# Mutating a minibinder against an acyl-CoA thioesterase

The target was an acyl-CoA thioesterase from an Actinomycetes bacterium.

Target sequence: MAFRQLHRVRYVECDMQGVMHNSQYLAVIDDAVDVWTHPVLEQCIASGWDFMVKRADIVWHGPARHADVLQLELDVRRWGTSSFEVGVEAIVLADGLRCVSATVTYVGVDLENRRAAAVPGFVRAHLS

Starting binder sequence: SEEERKQEIQWYENLIEFVIEILEEIAEEIAASKSPAERKELLKMYDRQMKGLIRVKKKLKAAQ

Computed backbone of the complex, before any changes:
């Protein structure tokens, strides 16, 4: 099931023309994943497990502007044993046009031995 | 399913409230503006977000 989030484009995220800086989309995506995974954060900590970004592929289809609402939709597109790939679609509400599409690959790690670690069942269940 | 439809309706209702708050803030900035150039840009911004509100209202009606 897809996770959905709204983002209001703020003045500080934009250039002098009121267009959202390309780098800000990564920050918005990171925040969305943080919000999405927050309900299992304590369980992850207790398990000594975390995940980190391995790769991000972003396509900028069109601009977002100051005060625009971005509709974000996130879902896991592929599961590996120790990895998962999140697809991201961002649509600008004002014109209904695709703004960004992205694929972010995450790798689970065991925090004690710092090795790749299988995605826990409770994480997989939450994100599915 | 009926549950999924109810969640979709709630999503659009939340989105409408989200956009209305943005429109109210822009309207306050328009009222407070002392610059014709600034006011013109704020009116463009308002119009753009109003188009977004109209779009989401159509989606809500379709889901009901």
């Amino acid at each position: 099931m897809a996770f959905r989030q709204l983002h209001r484009v703020r003045y500080v995220e934009c250039d002098m023309q009121g267009v959202m800086h390309n780098s800000q989309y990564l920050a918005v995506i990171d925040d969305a994943v943080d919000v999405w995974t927050h309900p299992v954060l304590e369980q992850c900590i207790a398990s000594g497990w975390d995940f980190m970004v391995k790769r991000a592929d972003i396509v900028w289809h069109g601009p977002a502007r100051h005060a625009d609402v971005l509709q974000l939709e996130l879902d896991v597109r592929r599961w590996g044993t120790s990895s998962f790939e999140v697809g991201v679609e961002a649509i600008v509400l004002a014109d209904g046009l695709r703004c960004v599409s992205a694929t972010v690959t995450y790798v689970g790690v065991d925090l004690e031995n710092r090795r790749a670690a299988a995605v826990p069942g409770f994480v997989r269940a939450h994100l599915s | 399913s009926e549950e999924e439809r109810k969640q979709e309706i709630q999503w659009y209702e939340n989105l409408i409230e989200f956009v209305i708050e943005i429109l109210e803030e822009i309207a306050e900035e328009i009222a407070a503006s002392k610059s014709p150039a600034e006011r013109k840009e704020l009116l463009k911004m308002y119009d753009r977000q109003m188009k977004g509100l109209i779009r989401v209202k159509k989606k809500l009606k379709a889901a009901q």

All structures were computed rather than measured, so read every effect on binding as a prediction.

## 1. W11Y, S33T and D47A

The thing to know about W11Y, S33T and D47A is that together they strengthened the predicted interaction. On the binder's first helix, Trp11 had rested against target Arg4, Gln5 and Leu6. The smaller Tyr11 kept Arg4 and Leu6 and added a hydrogen bond to target Gln71, plausibly because tyrosine pairs a flat ring with a polar tip.

Binder positions 33, in the loop, and 47, on the second helix, made no lasting target contact before or after, though their contribution could not be excluded. This mutant replaced the starting design as the reference.

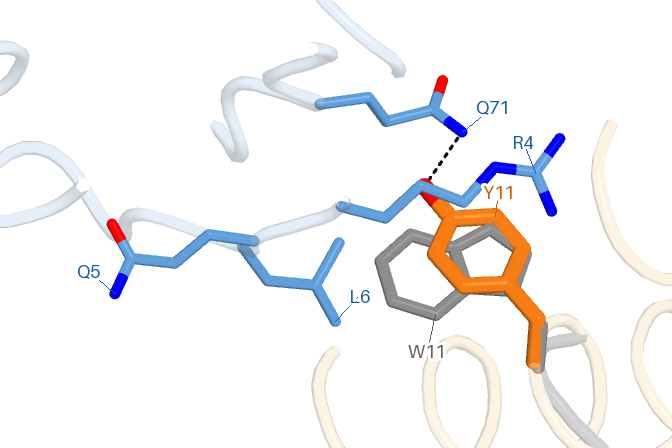
W11Y with target Arg4, Gln5, Leu6 and Gln71; close-ups show the old side chain in gray, the new in orange and the target in blue. Only one of the repeated predictions is pictured each time, with dashes for its possible hydrogen bonds; the description keeps to bonds found in a majority of the models.

## 2. F18Y, E25W and R48H

With F18Y, E25W and R48H, predicted binding suffered badly, and the mutant could not be placed reliably. In the reference, binder Phe18 lay against target Leu6, Arg8 and Val69, and Glu25 paired with target Arg8. Binder Arg48, on the second helix, formed salt bridges with target Asp68 and Asp95. A shorter, mostly neutral histidine would probably struggle to hold both acids, although any of the mutations could have been responsible.

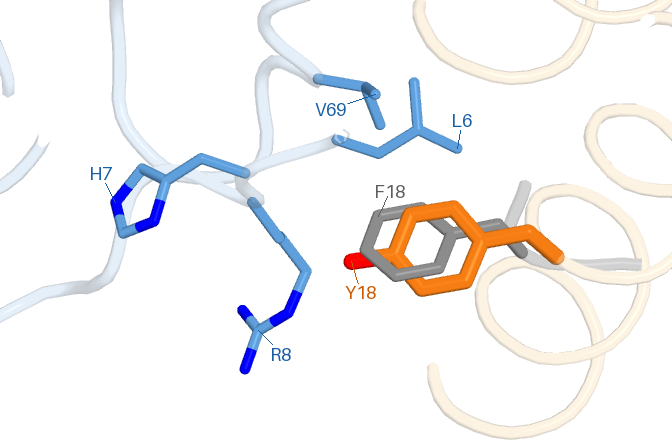
F18Y with target Leu6, His7, Arg8 and Val69.

## 3. Y11E, E25Q and R48K

The binder with Y11E, E25Q and R48K was a far weaker predicted hit than the reference, with no trustworthy bound structure. Glu11 removed the ring that had covered target Arg4 and Leu6, and Gln25 removed the charge facing target Arg8. Lys48 stayed positive but lacked arginine's broad, forked end, which may help it span two target aspartates. These effects could not be separated.

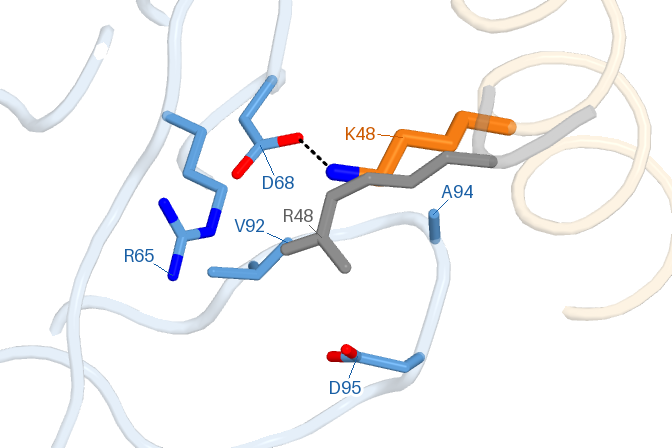
R48K with target Arg65, Asp68, Val92, Ala94 and Asp95.

## 4. E8L, M45I and Q49Y

In summary, E8L, M45I and Q49Y were a large predicted setback. Leucine could not keep binder Glu8's salt bridge to target Arg4. On the second helix, Met45 had leaned on target His66 and Ala67, while Gln49 touched Ala67 and hydrogen-bonded to target Asp68. Branched isoleucine and bulky tyrosine may have fitted less well than those flexible side chains, but the mutant's position was too uncertain to tell.

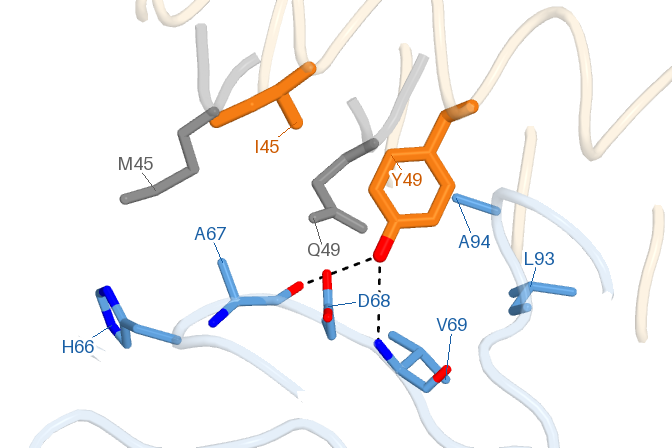
Q49Y and M45I with target His66, Ala67, Asp68, Val69, Leu93 and Ala94.

## 5. F18D and I22R

The main point about F18D and I22R is that they greatly weakened the modeled interaction. Binder Phe18 and Ile22, a helical turn apart, had both pressed against target Arg8. No dependable arrangement emerged for the mutant, but chemistry suggested two problems: Asp18 put a charge by the target's nonpolar Leu6 and Val69, and Arg22 brought a like charge toward Arg8.

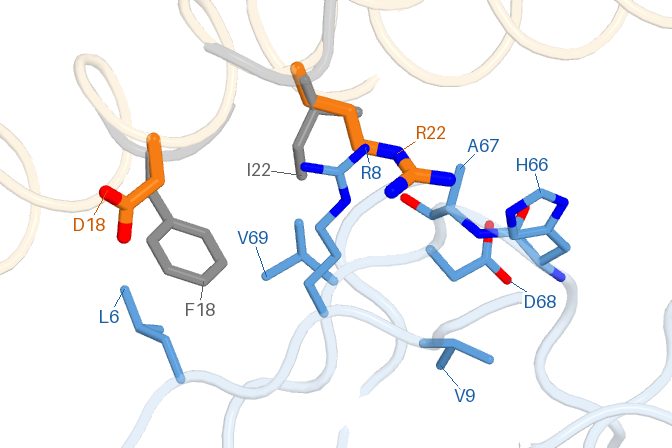
F18D and I22R, overlaid on the reference pose, with target Leu6, Arg8, Val9, His66, Ala67, Asp68 and Val69.

## 6. F18Q, Q49D and K58E

As for F18Q, Q49D and K58E, computed binding suffered severely, leaving the binding mode unresolved. Gln18, though uncharged, still gave up the aromatic surface over target Leu6 and Val69. Asp49 replaced a hydrogen-bond partner of target Asp68 with an acid likely to repel it. Binder Lys58 had no persistent target contact, making its mutation a less obvious suspect.

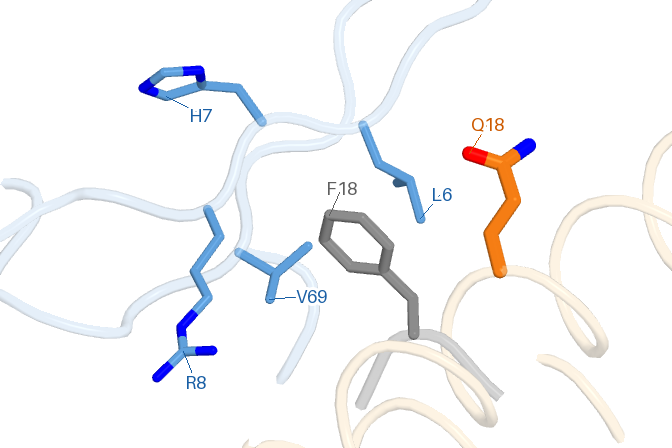
F18Q with target Leu6, His7, Arg8 and Val69.

## 7. E4L and L15F

Carrying E4L and L15F, the binder was predicted to be a much weaker hit than the reference, and its placement was unreliable. Binder Glu4 had made no regular contact, whereas Leu15, on the same helix, nestled among target Leu6, Gln71 and Leu93. A rigid phenyl ring may have been too large there: being hydrophobic does not guarantee a fit.

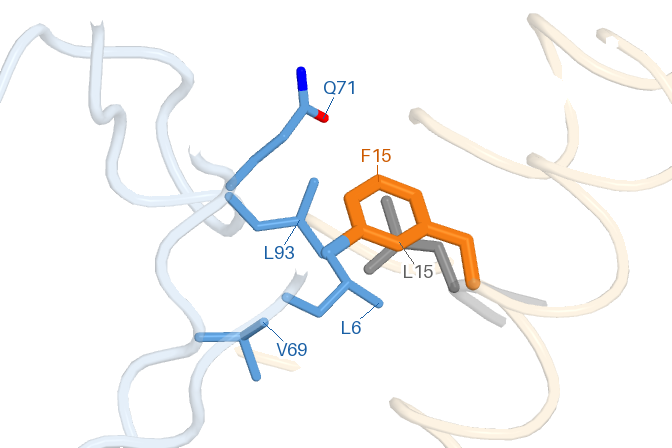
L15F with target Leu6, Val69, Gln71 and Leu93.

## 8. Y11E and E25H

Taken together, Y11E and E25H were a major predicted setback, yielding no credible complex. His25 would probably lose the salt bridge to target Arg8, and Glu11 again removed the ring lying on target Arg4 and Leu6. Binder Arg48 was intact this time, so mutations at positions 11 and 25 sufficed for a large loss. Any attraction between Glu11 and target Arg4 apparently did not compensate.

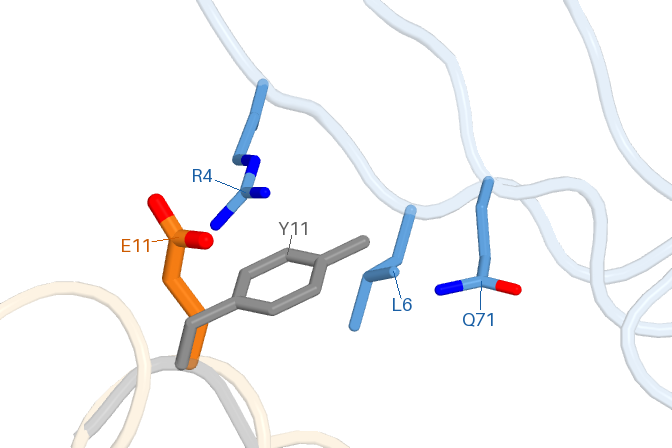
Y11E, overlaid on the reference pose, with target Arg4, Leu6 and Gln71.

## 9. R48E and G52Y

What mattered about R48E and G52Y was that they sharply weakened the predicted interaction. Binder Arg48 had sat near the like-charged target Arg65, but reversing its charge set an acid against its former partners, target Asp68 and Asp95. A turn along the helix, Gly52 had only grazed target Leu93 and Ala94, where tyrosine may have lacked room. Without a reliable structure, both repulsion and crowding remained inferences.

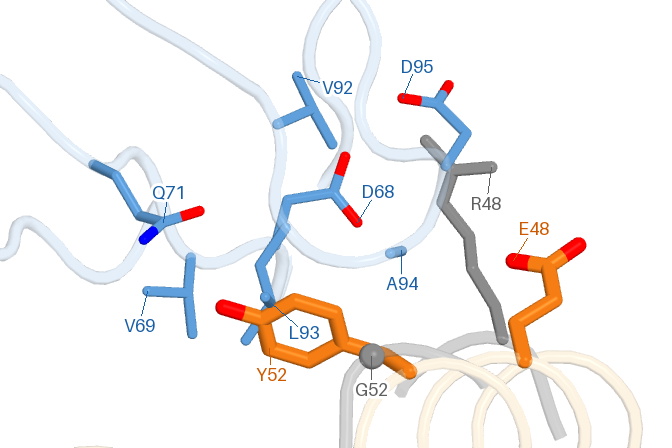
R48E and G52Y, overlaid on the reference pose, with target Asp68, Val69, Gln71, Val92, Leu93, Ala94 and Asp95.

## 10. E4K, Q7N and L15F

With E4K, Q7N and L15F, expected binding suffered heavily, and no convincing pose emerged. Binder Glu4 had no stable target partner, and Gln7 only brushed target Met1. Phe15 had now fared poorly alongside different peripheral mutations, which supported, without proving, the idea of crowding near target Leu6, Gln71 and Leu93.

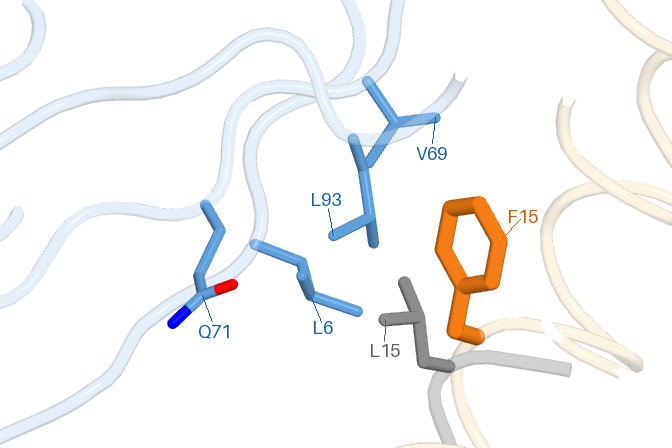
L15F with target Leu6, Val69, Gln71 and Leu93.

## 11. Q7V, I22F and I26W

The binder with Q7V, I22F and I26W was a far weaker computed hit than the reference. Val7 lost the faint touch on target Met1. Phe22 kept target Arg8 and added Ala67, and Trp26 settled against that same alanine, which Ile26 had scarcely reached.

Elsewhere, binder Tyr11, Leu15 and Met45 lost their packing against target Leu6, Gln71 and Ala67, respectively. The larger rings may have gained local contact by levering the rest of the interface out of position.

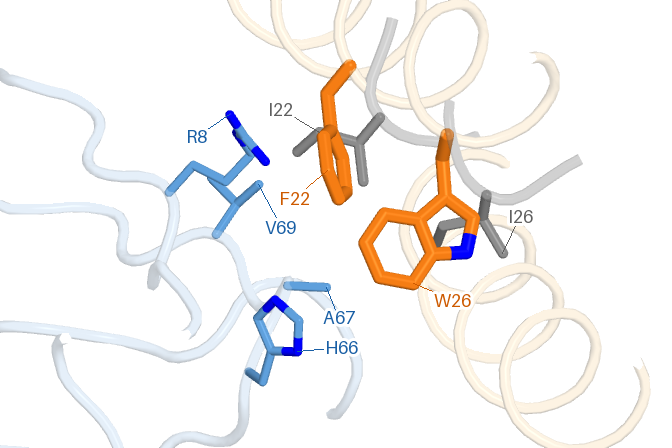
I22F and I26W with target Arg8, His66, Ala67 and Val69.

## 12. E8K, I22L and I26V

The verdict on E8K, I22L and I26V was a large predicted setback, with the bound geometry left in doubt. Lys8 turned a salt bridge with target Arg4 into a likely repulsion. Leu22 and Val26 were milder changes, at binder positions that had faced target Arg8 and Ala67, but they could not be cleared of blame.

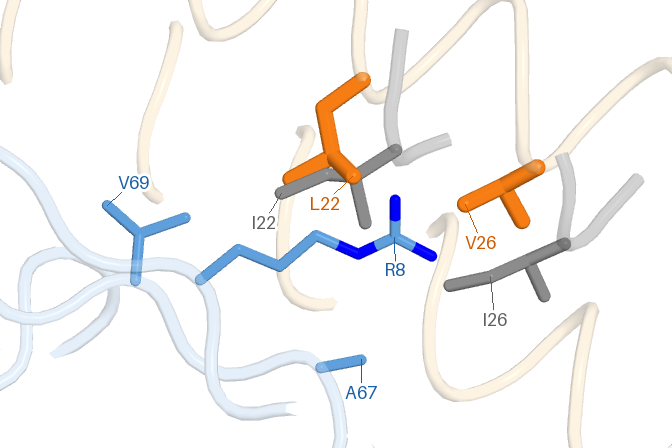
I22L and I26V with target Arg8, Ala67 and Val69.

## 13. Y11M, R48Q and R55A

The thing to note about Y11M, R48Q and R55A is that they greatly weakened the computed interaction and left no dependable pose. Met11 lacked the hydroxyl for target Gln71, and Gln48 lacked the charge for target Asp68 and Asp95. On the second helix, Arg55 had lain along target Leu93, Asp95 and Gly96, hydrogen-bonding to the backbone of the first two, which alanine's side chain cannot do. Several anchors probably went at once.

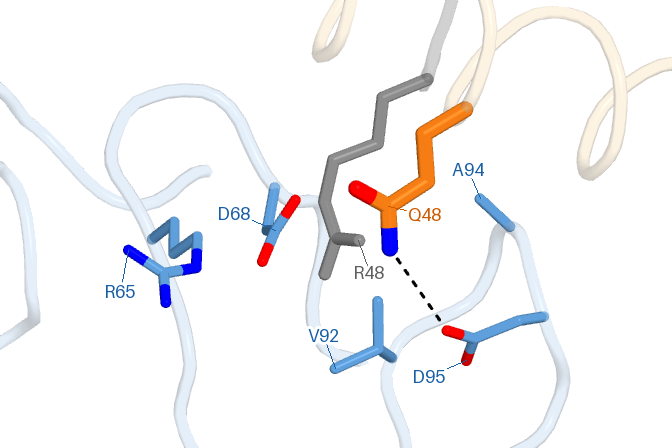
R48Q with target Arg65, Asp68, Val92, Ala94 and Asp95.

## 14. E25G and V56A

As for E25G and V56A, predicted binding improved. Gly25 gave up the salt bridge to target Arg8, and Ala56, on the second helix, only skimmed target Leu93, where valine had made firm contact. Binder Leu15 also lost touch with target Gln71. These losses did not explain the gain, but they suggested that the Glu25 salt bridge was dispensable. This mutant became the reference.

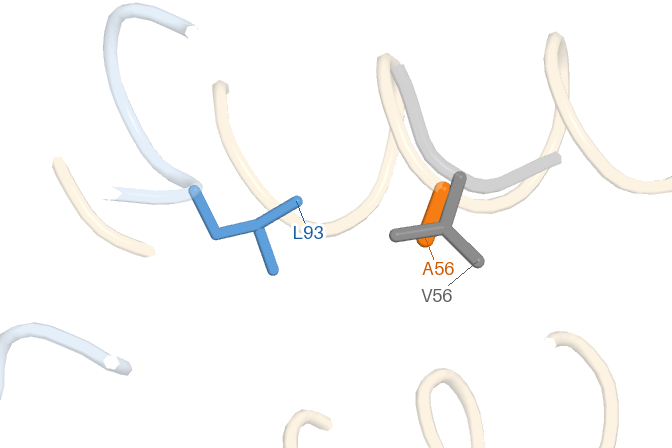
V56A with target Leu93.

## 15. G52V and R55H

With G52V and R55H, the binder was a much weaker predicted hit than the new reference. Val52 sat against target Leu93 and Ala94, which glycine had hardly met. His55, however, kept none of arginine's hold on that target loop, and binder Glu8 lost its salt bridge to target Arg4. The added packing seemingly could not replace those polar bonds, and may itself have shifted the binder.

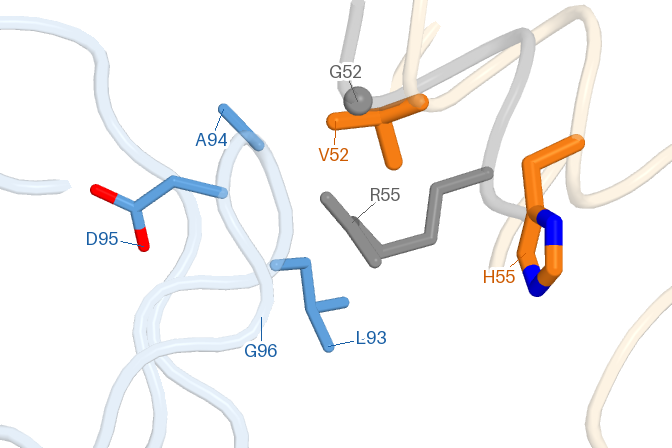
R55H and G52V with target Leu93, Ala94, Asp95 and Gly96.

## 16. E8R and R55Q

In short, E8R and R55Q were a severe predicted setback, and the binder's location became uncertain. Binder Arg8 placed a positive charge opposite target Arg4, as Lys8 had. Gln55 could still donate hydrogen bonds but was perhaps too short to reach the backbone of target Leu93 and Asp95. Either mutation might have accounted for the loss.

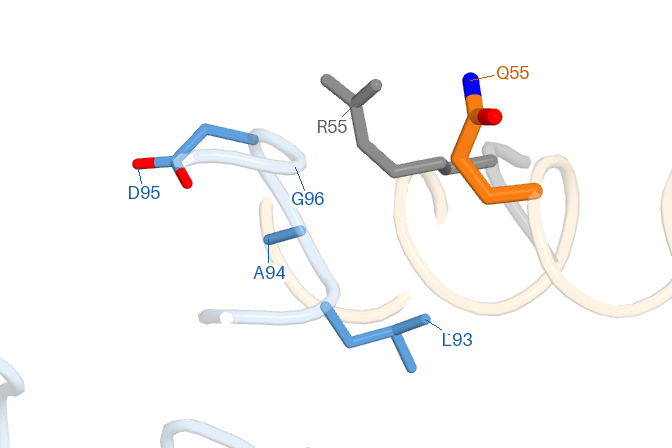
R55Q with target Leu93, Ala94, Asp95 and Gly96.

## 17. Y12H, Q49M and R55F

The key fact about Y12H, Q49M and R55F is that they greatly weakened the modeled interaction. His12 lost tyrosine's light touch on target Gln71. Met49 met target Val69 in place of Ala67 and the hydrogen bond to Asp68. Phe55 still rested on target Leu93 but made no backbone hydrogen bonds, and binder Phe18 lost contact with target His7. Nonpolar packing appeared to be a poor substitute for these polar links.

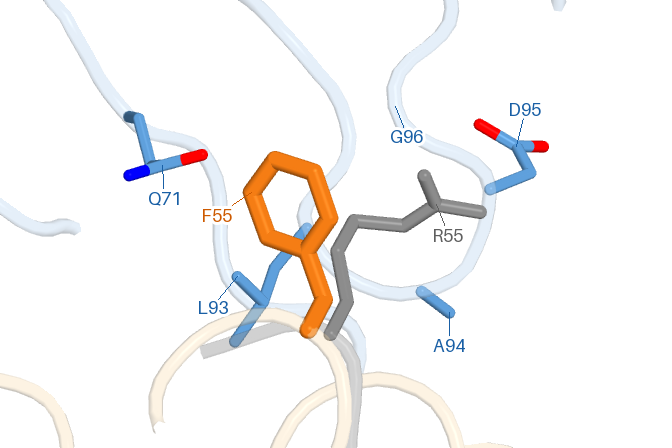
R55F with target Gln71, Leu93, Ala94, Asp95 and Gly96.

## What this target wants from a binder

Mutant 14 was the best design, carrying W11Y, E25G, S33T, D47A and V56A, and its predicted binding was far better than the starting design's.

Final sequence: SEEERKQEIQYYENLIEFVIEILEGIAEEIAATKSPAERKELLKMYARQMKGLIRAKKKLKAAQ

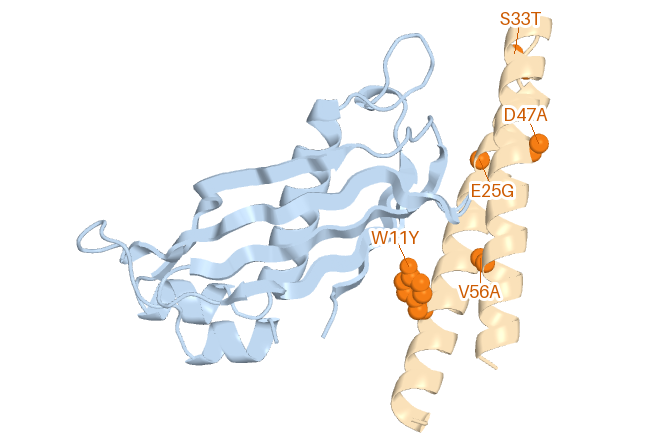
The final complex, with the target in pale blue, the binder in pale orange and side chains that differ from the start as orange spheres.

Because mutations always came in groups, preferences at single positions were inferred. On the binder's first helix, the predictions favored an acid at position 8 for target Arg4, and tyrosine at 11 to cover target Arg4 and Leu6 while bonding to Gln71. They also favored a leucine-sized side chain at 15, phenylalanine at 18 and isoleucine at 22, spread over target Leu6, Arg8, Val69 and Leu93.

On the second helix, they favored flexible Met45 against target His66 and Ala67, Gln49 bonding to target Asp68, Arg48 bridging target Asp68 and Asp95, and Arg55 holding the target backbone at Leu93 and Asp95. Small residues were acceptable at binder positions 25 and 56.

The predictions argued against positive charge at binder position 8, acids at 11, 48 or 49, more polar residues at 18, extra bulk at 15, 22, 26 or 52, and replacing either Arg48 or Arg55.